# Fitting an antibody to the N-terminus and strands of a UPF0235 protein

The surface covered by this antibody Fv ran from the target's N-terminal loop through a short helix and onto neighbouring strands, mixing positive charges with hydrophobic side chains. The target was UPF0235 protein GF371_04625, from a Candidatus Woesearchaeota archaeon.

Target sequence: MARILAKYIKDNKLQVRIIPNSGRNEILGWDSSRKELKIKINAPPEKNKANTELLKFLKKELKRPVELIKGNKSRTKTVLVH

Starting antibody: VH: DVQLQESGPGLVKPSQSLSLTCSVTGYSSYKLQLFNWIRQFPGNKLEWMGYIEPSGVRNYNPSLKNRVSITRDTSKNQFFLKLNSVTAEDTARYYCTRMTNDGEYWGQGTLVTVSA VL: DIVMTQSQKFMSTSVGDRVSITCKASQNINQILAWYQQKPGQSPKLLIYSASSRSTGVPDRFTGSGSGTDFTLTINNMKSEDLADYFCQQDYGDTYTFGAGTKLELK

Backbone model:
Amino acid sequence: MARILAKYIKDNKLQVRIIPNSGRNEILGWDSSRKELKIKINAPPEKNKANTELLKFLKKELKRPVELIKGNKSRTKTVLVH
Amino acid sequence: DVQLQESGPGLVKPSQSLSLTCSVTGYSSYKLQLFNWIRQFPGNKLEWMGYIEPSGVRNYNPSLKNRVSITRDTSKNQFFLKLNSVTAEDTARYYCTRMTNDGEYWGQGTLVTVSA
Amino acid sequence: DIVMTQSQKFMSTSVGDRVSITCKASQNINQILAWYQQKPGQSPKLLIYSASSRSTGVPDRFTGSGSGTDFTLTINNMKSEDLADYFCQQDYGDTYTFGAGTKLELK
């Protein structure tokens, strides 16, 4: 489990806000007021491309299986971390 | 390759402020990371003093909150520790560290002695 | 503050032994627990993070286990280079805290 990211996982869930159409995948930081991890995603927002890239990126960063459980069509998403 | 080097005066008089610099090379600012100050007392006890994020967000040990300040100079890749109103109990080896999701880099540490 | 207790300050051991060093947290820290090794004259070195993940270059004879409040660092097939001080640390809370350390010594 990723050491810093683990602090933001509650009940095996990670709240994220994505910024699609970025030049690279990048964790921007924790937004304490919104309780969300801000993430740039190197994919367009359409046709679930951003969701696919987000889950691929998070699996790599966390070294854990992940699954999108809320926010399929929203910038604000809930990711389950197994 | 990330390297950290602490620098500053090795001797500080009681009631004065301790000021240290951490110089960092080889890191990327776009990765999630925390830059910590940690000290080790005679007898080997370790104490976390606080961290700063590359964004400037800070978090301090509450037991030191009124005495400790951590700042940064992004143009020089430097982080700073200031500890006010020191006593002999602040004599320790002071380390700066870079914590990441899968690693941690430590400087060699610098000894600070607080003595009249 | 979250108090980290290493109940053994010293442990005598022999090369080839299996050694277990324990650490207890004063409250649930999930698995957000690190282990450090420190040899004389050196800075602490991260061995284990997130309770059981080995840092790069750490031999697989070092294993971490536990979650919640009770954690263990196990050294299988102890080697002379493993004689050192070992510290646990939590970074679950807003304040990061260390155990007092366990020193491994030869019998």

All structures and binding outcomes here were computed, and none was tested in an experiment. H: and L: mark the antibody's heavy and light chains, and residues without a prefix belong to the target. Numbering is sequential along each chain and follows no antibody scheme.

At the start, the target's R3 formed salt bridges with H:E104 and L:D91 and hydrogen bonds with L:Y36 and L:Q89. CDR-H3 followed the N-terminal backbone, while H:L32 lay against I4, L5 and I27. Each variant was compared with the parent sequence, meaning the best design up to that point.

## The heavy-chain loops and the target's strands

H:Y30T + H:D102G was predicted to bind more weakly than the starting design. In CDR-H1, the tyrosine had rested against R24 and E26, whereas the shorter threonine found no lasting partner. In CDR-H3, glycine gave up the aspartate's salt bridge with K63, and neighbouring H:N101 lost its packing against L5. Either mutation could have been responsible.

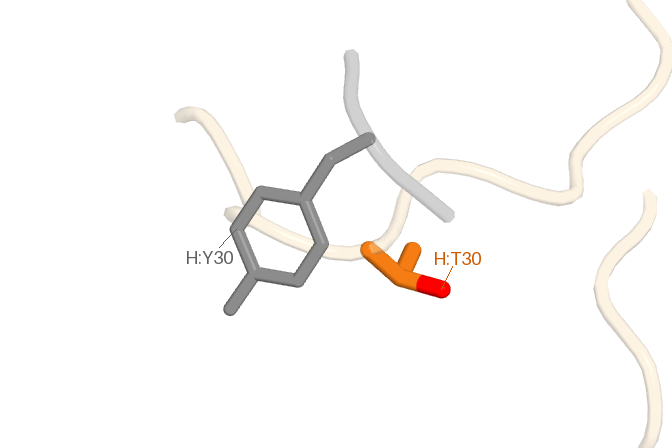
H:Y30T, with the old binder overlaid on the new pose and no target residue near enough to draw; close-ups show old side chains in gray, new ones in orange and target residues in blue. Here and below, any dashes link polar atoms that lie close in one sampled model; the discussion ignores those that don't recur across predictions.

With H:Y30R + H:E53Q, predicted binding became tighter. The arginine kept contact with R24, despite their like charges, but not with E26. In CDR-H2, glutamine brushed L28 and G29 where glutamate had made no lasting contact, and L:Y96 lost its hydrogen bond to K7. These contacts did not readily explain the gain. Both mutations entered the parent sequence.

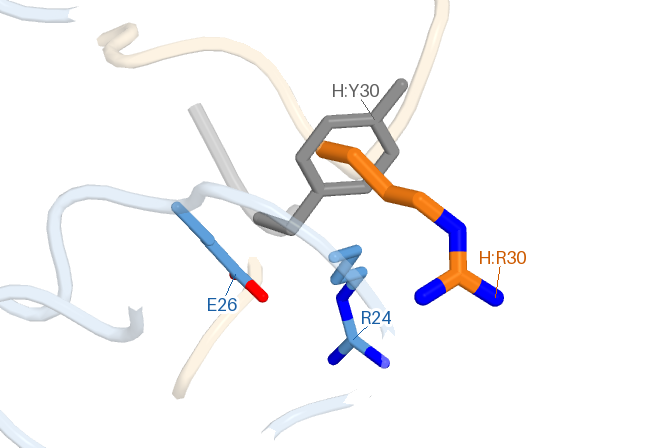
H:Y30R beside the target's R24 and E26.

H:S55D, also in CDR-H2, was predicted to bind more tightly too. Serine had only grazed L28. Aspartate settled against it, made a backbone-to-backbone hydrogen bond with it and formed a salt bridge with K38. The rest of the loop engaged as well: H:P54 met L28, and H:Q53 lay against G29 and hydrogen-bonded to the backbone of W30. The new charge pair probably helped seat the loop along the strand. This mutation was carried forward.

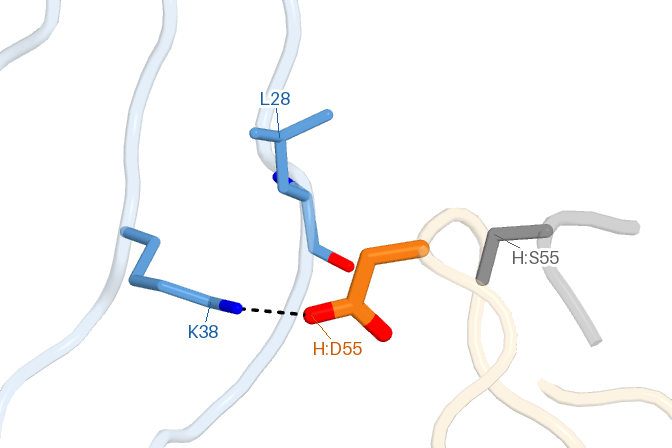
H:S55D with the target's L28 and K38.

## The cradle around R3

H:E104L + L:S53G was predicted to bind far more weakly. The CDR-H3 glutamate had been paired with R3, while the CDR-L2 serine had only skimmed M1. The variant could not be placed reliably on the target, so its new contacts were unknown. Leucine cannot balance an arginine's charge, which made it the likelier culprit, although the glycine may have contributed.

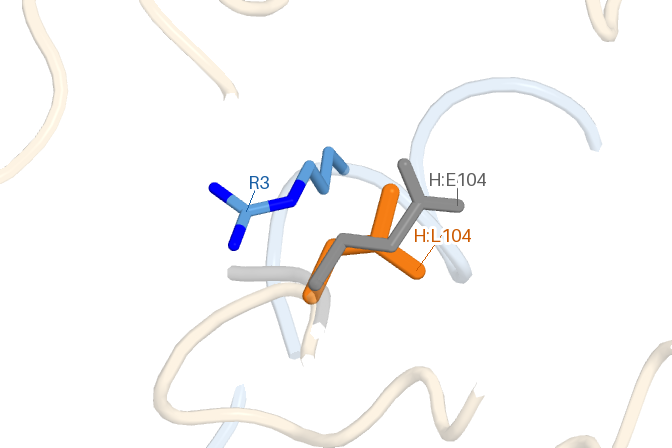
H:E104L near the target's R3.

H:E104D left predicted binding essentially unchanged. Aspartate is one carbon shorter than glutamate, yet it still formed the salt bridge with R3. This suggested that the position tolerated a change in length as long as the acid remained. The parent sequence kept glutamate.

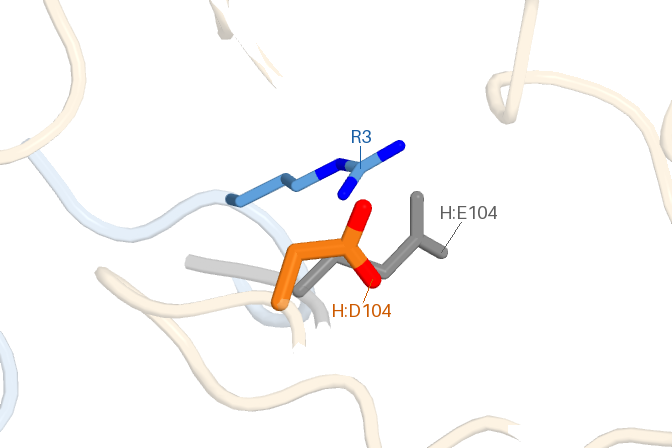
H:E104D with the target's R3.

## Backbone contacts in CDR-H2 and CDR-H3

For H:D55P + L:Y49L, the prediction was much weaker binding. Proline still touched L28, but the backbone hydrogen bond and the K38 salt bridge were gone, as were the strand contacts of H:Q53 and H:P54. The framework leucine lay against R3, as the tyrosine had. Proline has neither a charge nor a backbone NH, so it plausibly unseated CDR-H2, though a cost from the smaller L:L49 could not be excluded.

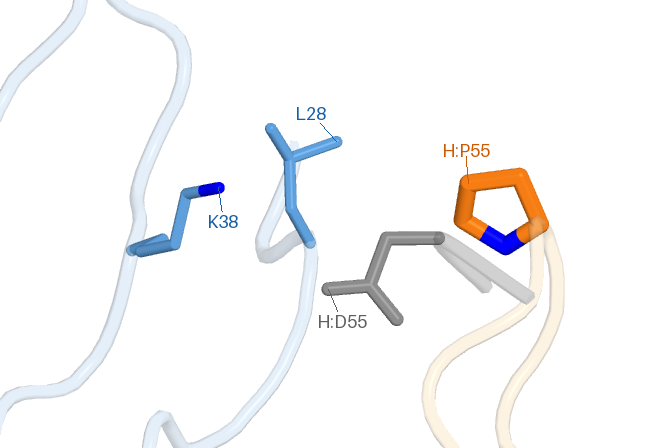
H:D55P alongside the target's L28 and K38.

H:R30Q + H:N101F was likewise predicted to bind far more weakly. In the parent sequence, the CDR-H3 asparagine hydrogen-bonded to the backbone of R3, I4 and L5 and also to E61. Phenylalanine, whose ring cannot replace an amide's hydrogen bonds, instead pressed against M1, A2, I4, I27 and E61 and made a backbone bond with M1. The glutamine left R24 for a light touch on L28 and G29.

The antibody shifted on the target, bringing H:L32 against Y8 and L37 and H:D55 against S32, while H:Q53 and H:P54 lost their strand contacts. The new packing apparently could not make up for the original arrangement.

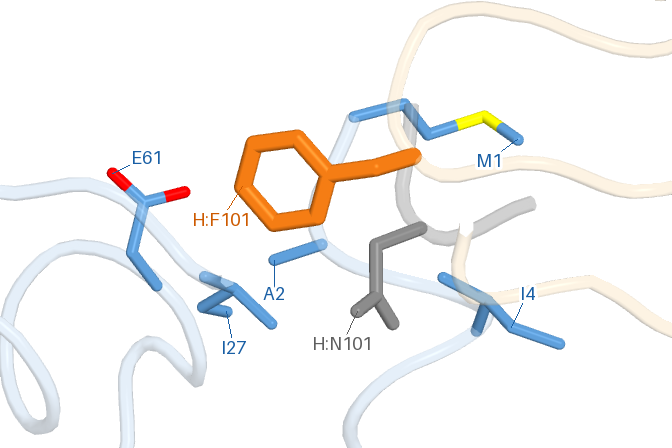
H:N101F with the target's M1, A2, I4, I27 and E61, the old binder overlaid on the new pose.

## Side chains near I4, K7 and L28

Predicted binding fell sharply with H:R30D + H:M99Q. An aspartate might have seemed a good match for R24, but it made no lasting target contact. In CDR-H3, methionine had lain against both R3 and I4, while the more polar glutamine kept only I4. A poorer fit around R3 was one plausible cause, but the two effects could not be separated.

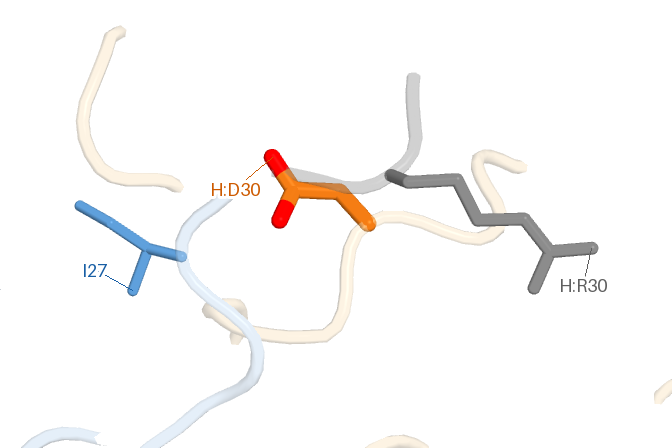
H:R30D and the target's I27, with the old binder overlaid on the new pose.

H:Q33L + L:G93K was predicted to bind more weakly. The CDR-H1 glutamine had been marginally in touch with I4, and leucine lost even that. In CDR-L3, glycine had made a backbone hydrogen bond to K7, which the new lysine merely brushed. Putting one lysine near another may have disturbed this bond. A new contact between H:K31 and E61 did not compensate.

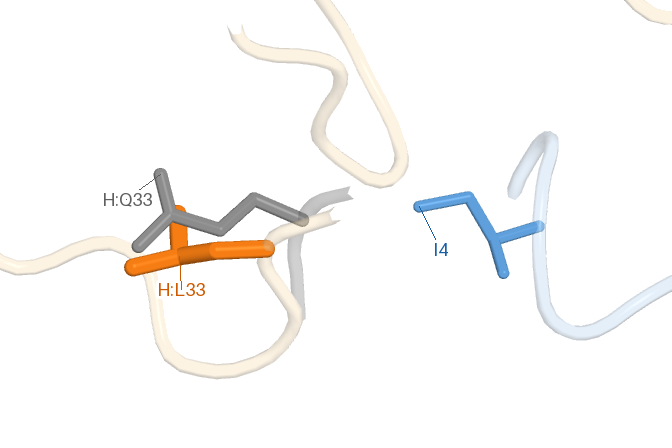
H:Q33L near the target's I4.

Weaker binding was also predicted for H:P54M + H:T100R. Methionine made only glancing contact with L28, where proline had sat snugly, and H:D55 lost its backbone bond to that residue. Proline's rigid ring may have been holding CDR-H2 in shape. In CDR-H3, arginine stayed as peripheral to R3 and I4 as threonine had been, but the H:N101 bond to E61 and the H:D102 bridge to K63 disappeared.

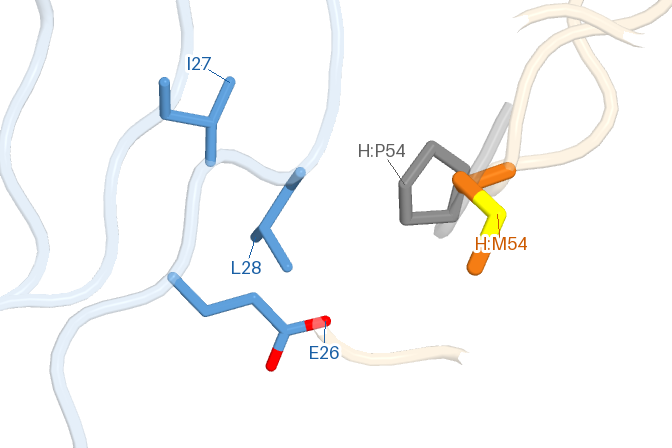
H:P54M with the target's E26, I27 and L28.

## The N-terminal loop and helix

H:E104Q + L:I32Y was predicted to bind much more weakly. Glutamine, similar to glutamate in size but neutral, lost the R3 salt bridge and only grazed A2. H:M99 came away from R3 and I4, and H:N101 from A2. In CDR-L1, tyrosine kept the isoleucine's contact with K7 but not with A6. The result fitted a need for an acid at H:104, although the bulky tyrosine could have shared the blame.

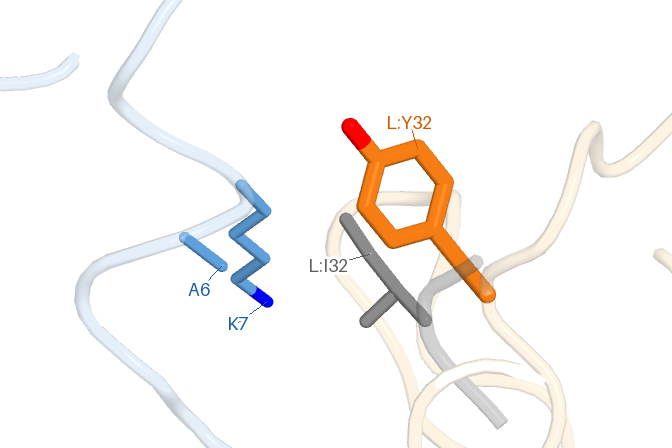
L:I32Y beside the target's A6 and K7.

The pair H:L32Y + L:I32L was predicted to bind more tightly. The CDR-H1 tyrosine retained the leucine's contacts with I4, L5 and I27 and reached on to G29. The light-chain leucine held K7 but let go of A6. Hydrogen bonds were lost from H:N101 to E61, L:S50 to M1 and L:D91 to K7. Fuller coverage of the hydrophobic patch by the ring may have outweighed those losses, but neither mutation was tried alone. Both joined the parent sequence.

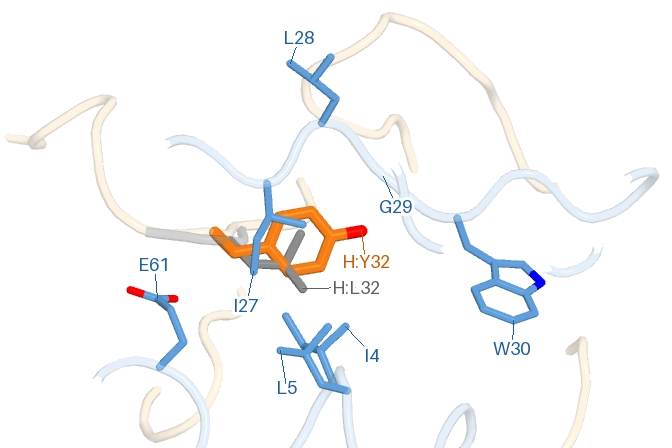
H:L32Y among the target's I4, L5, I27, L28, G29, W30 and E61.

L:S53R made no appreciable difference to predicted binding. Like serine, the arginine only skimmed M1, which suggested that this CDR-L2 position lay at the fringe of the interface. H:R30 lost its contact with the like-charged R24 at no net cost. The mutation was not kept.

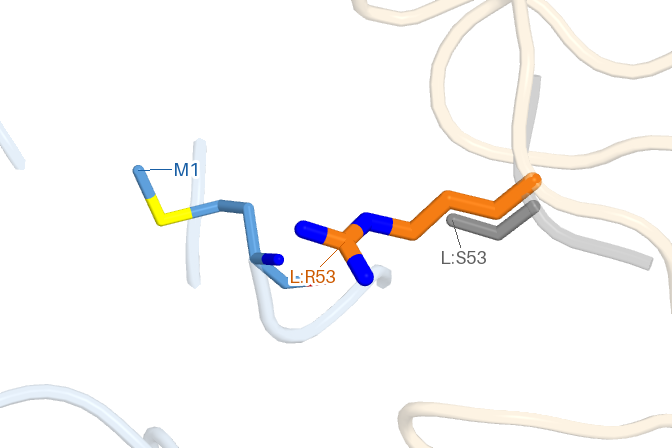
L:S53R near the target's M1.

H:G103E was predicted to bind about as tightly as the parent sequence, and was set aside. This CDR-H3 glycine had been just within reach of R3, but glutamate formed no lasting target contact. An extra acid near the arginine seemed to offer nothing unless it could actually pair with it.

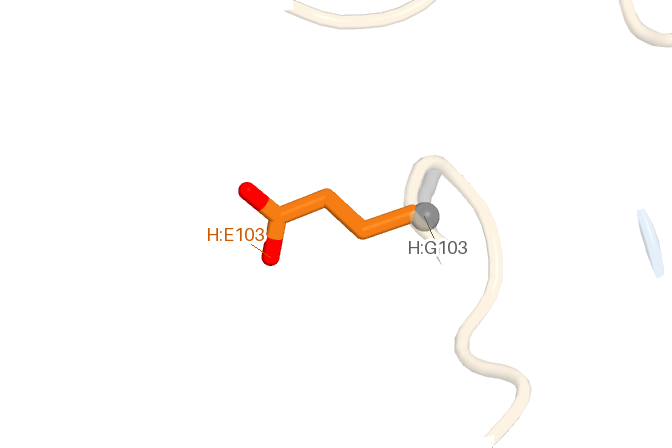
H:G103E, with no target residue near enough to draw.

With L:S50I, predicted binding again held level. In CDR-L2, serine had lightly touched M1 and R3, whereas isoleucine lay against M1, A2 and R3, and L:L32 picked up A6. The contacts did not explain why this extra packing brought no benefit. Serine stayed.

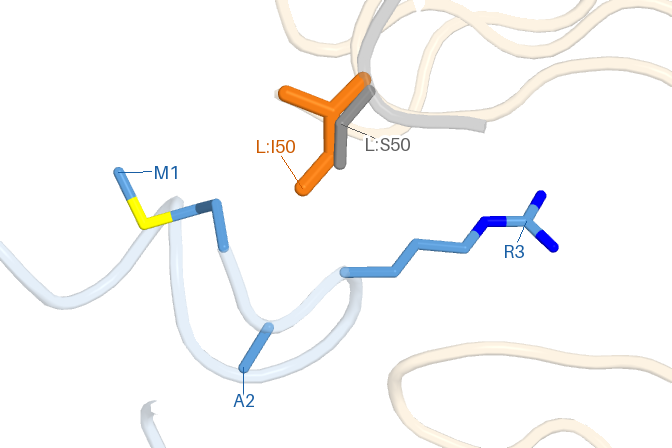
L:S50I with the target's M1, A2 and R3.

H:L34I was also neutral for predicted binding. Both side chains met I4, so this CDR-H1 position appeared to accept either branching pattern. H:R30 again lost its packing against R24, and the parent sequence was retained.

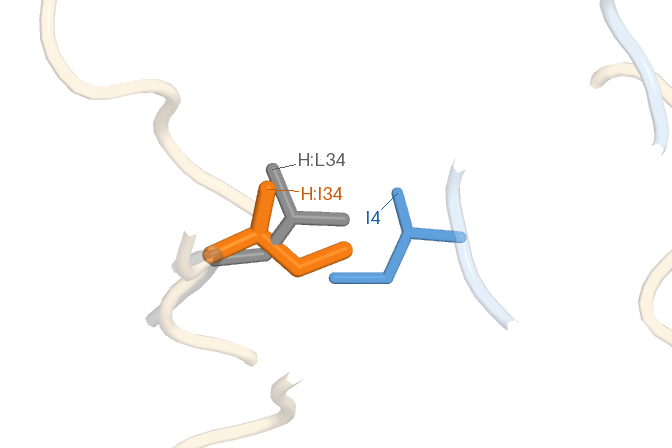
H:L34I beside the target's I4.

## The whole interface

The best design carried H:Y30R + H:L32Y + H:E53Q + H:S55D + L:I32L. It was predicted to bind far more tightly than the starting antibody, and its interface was modelled with confidence.

Final antibody: VH: DVQLQESGPGLVKPSQSLSLTCSVTGYSSRKYQLFNWIRQFPGNKLEWMGYIQPDGVRNYNPSLKNRVSITRDTSKNQFFLKLNSVTAEDTARYYCTRMTNDGEYWGQGTLVTVSA VL: DIVMTQSQKFMSTSVGDRVSITCKASQNINQLLAWYQQKPGQSPKLLIYSASSRSTGVPDRFTGSGSGTDFTLTINNMKSEDLADYFCQQDYGDTYTFGAGTKLELK

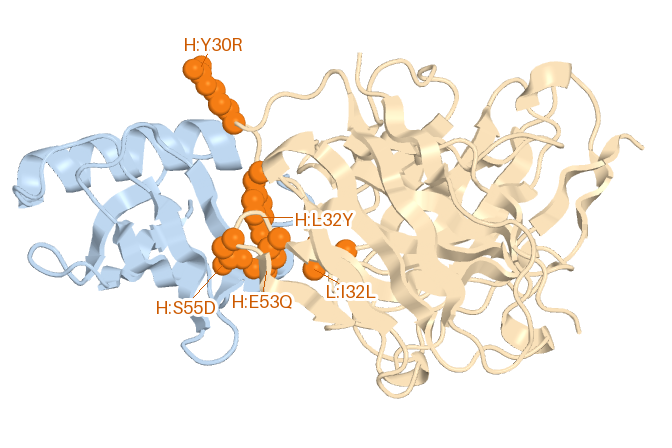
The final complex, with the target in pale blue, the binder in pale orange and side chains that differ from the start as orange spheres.

The predictions favored a binder that enclosed R3, with glutamate or aspartate at H:104 supported by L:D91, L:Y36, L:Q89 and L:Y49. They also favored asparagine at H:101 to read the N-terminal backbone and an acid at H:102 facing K63. Around I4, the preferred side chains were largely hydrophobic: methionine at H:99, leucine or isoleucine at H:34, and tyrosine at H:32 extending over L5, I27 and G29.

Along the strand, the favored CDR-H2 combined H:Q53, H:P54 and H:D55. That aspartate, paired with K38, was the only mutation shown to tighten predicted binding by itself. Near K7, the best design had leucine at L:32 and glycine at L:93.

The changes to avoid, all inferred from paired mutations, were removing the charge at H:104, putting an aromatic ring at H:101 or proline at H:55, and placing a lysine against K7. Added bulk at L:50 or added charge at L:53 and H:103 brought no predicted gain.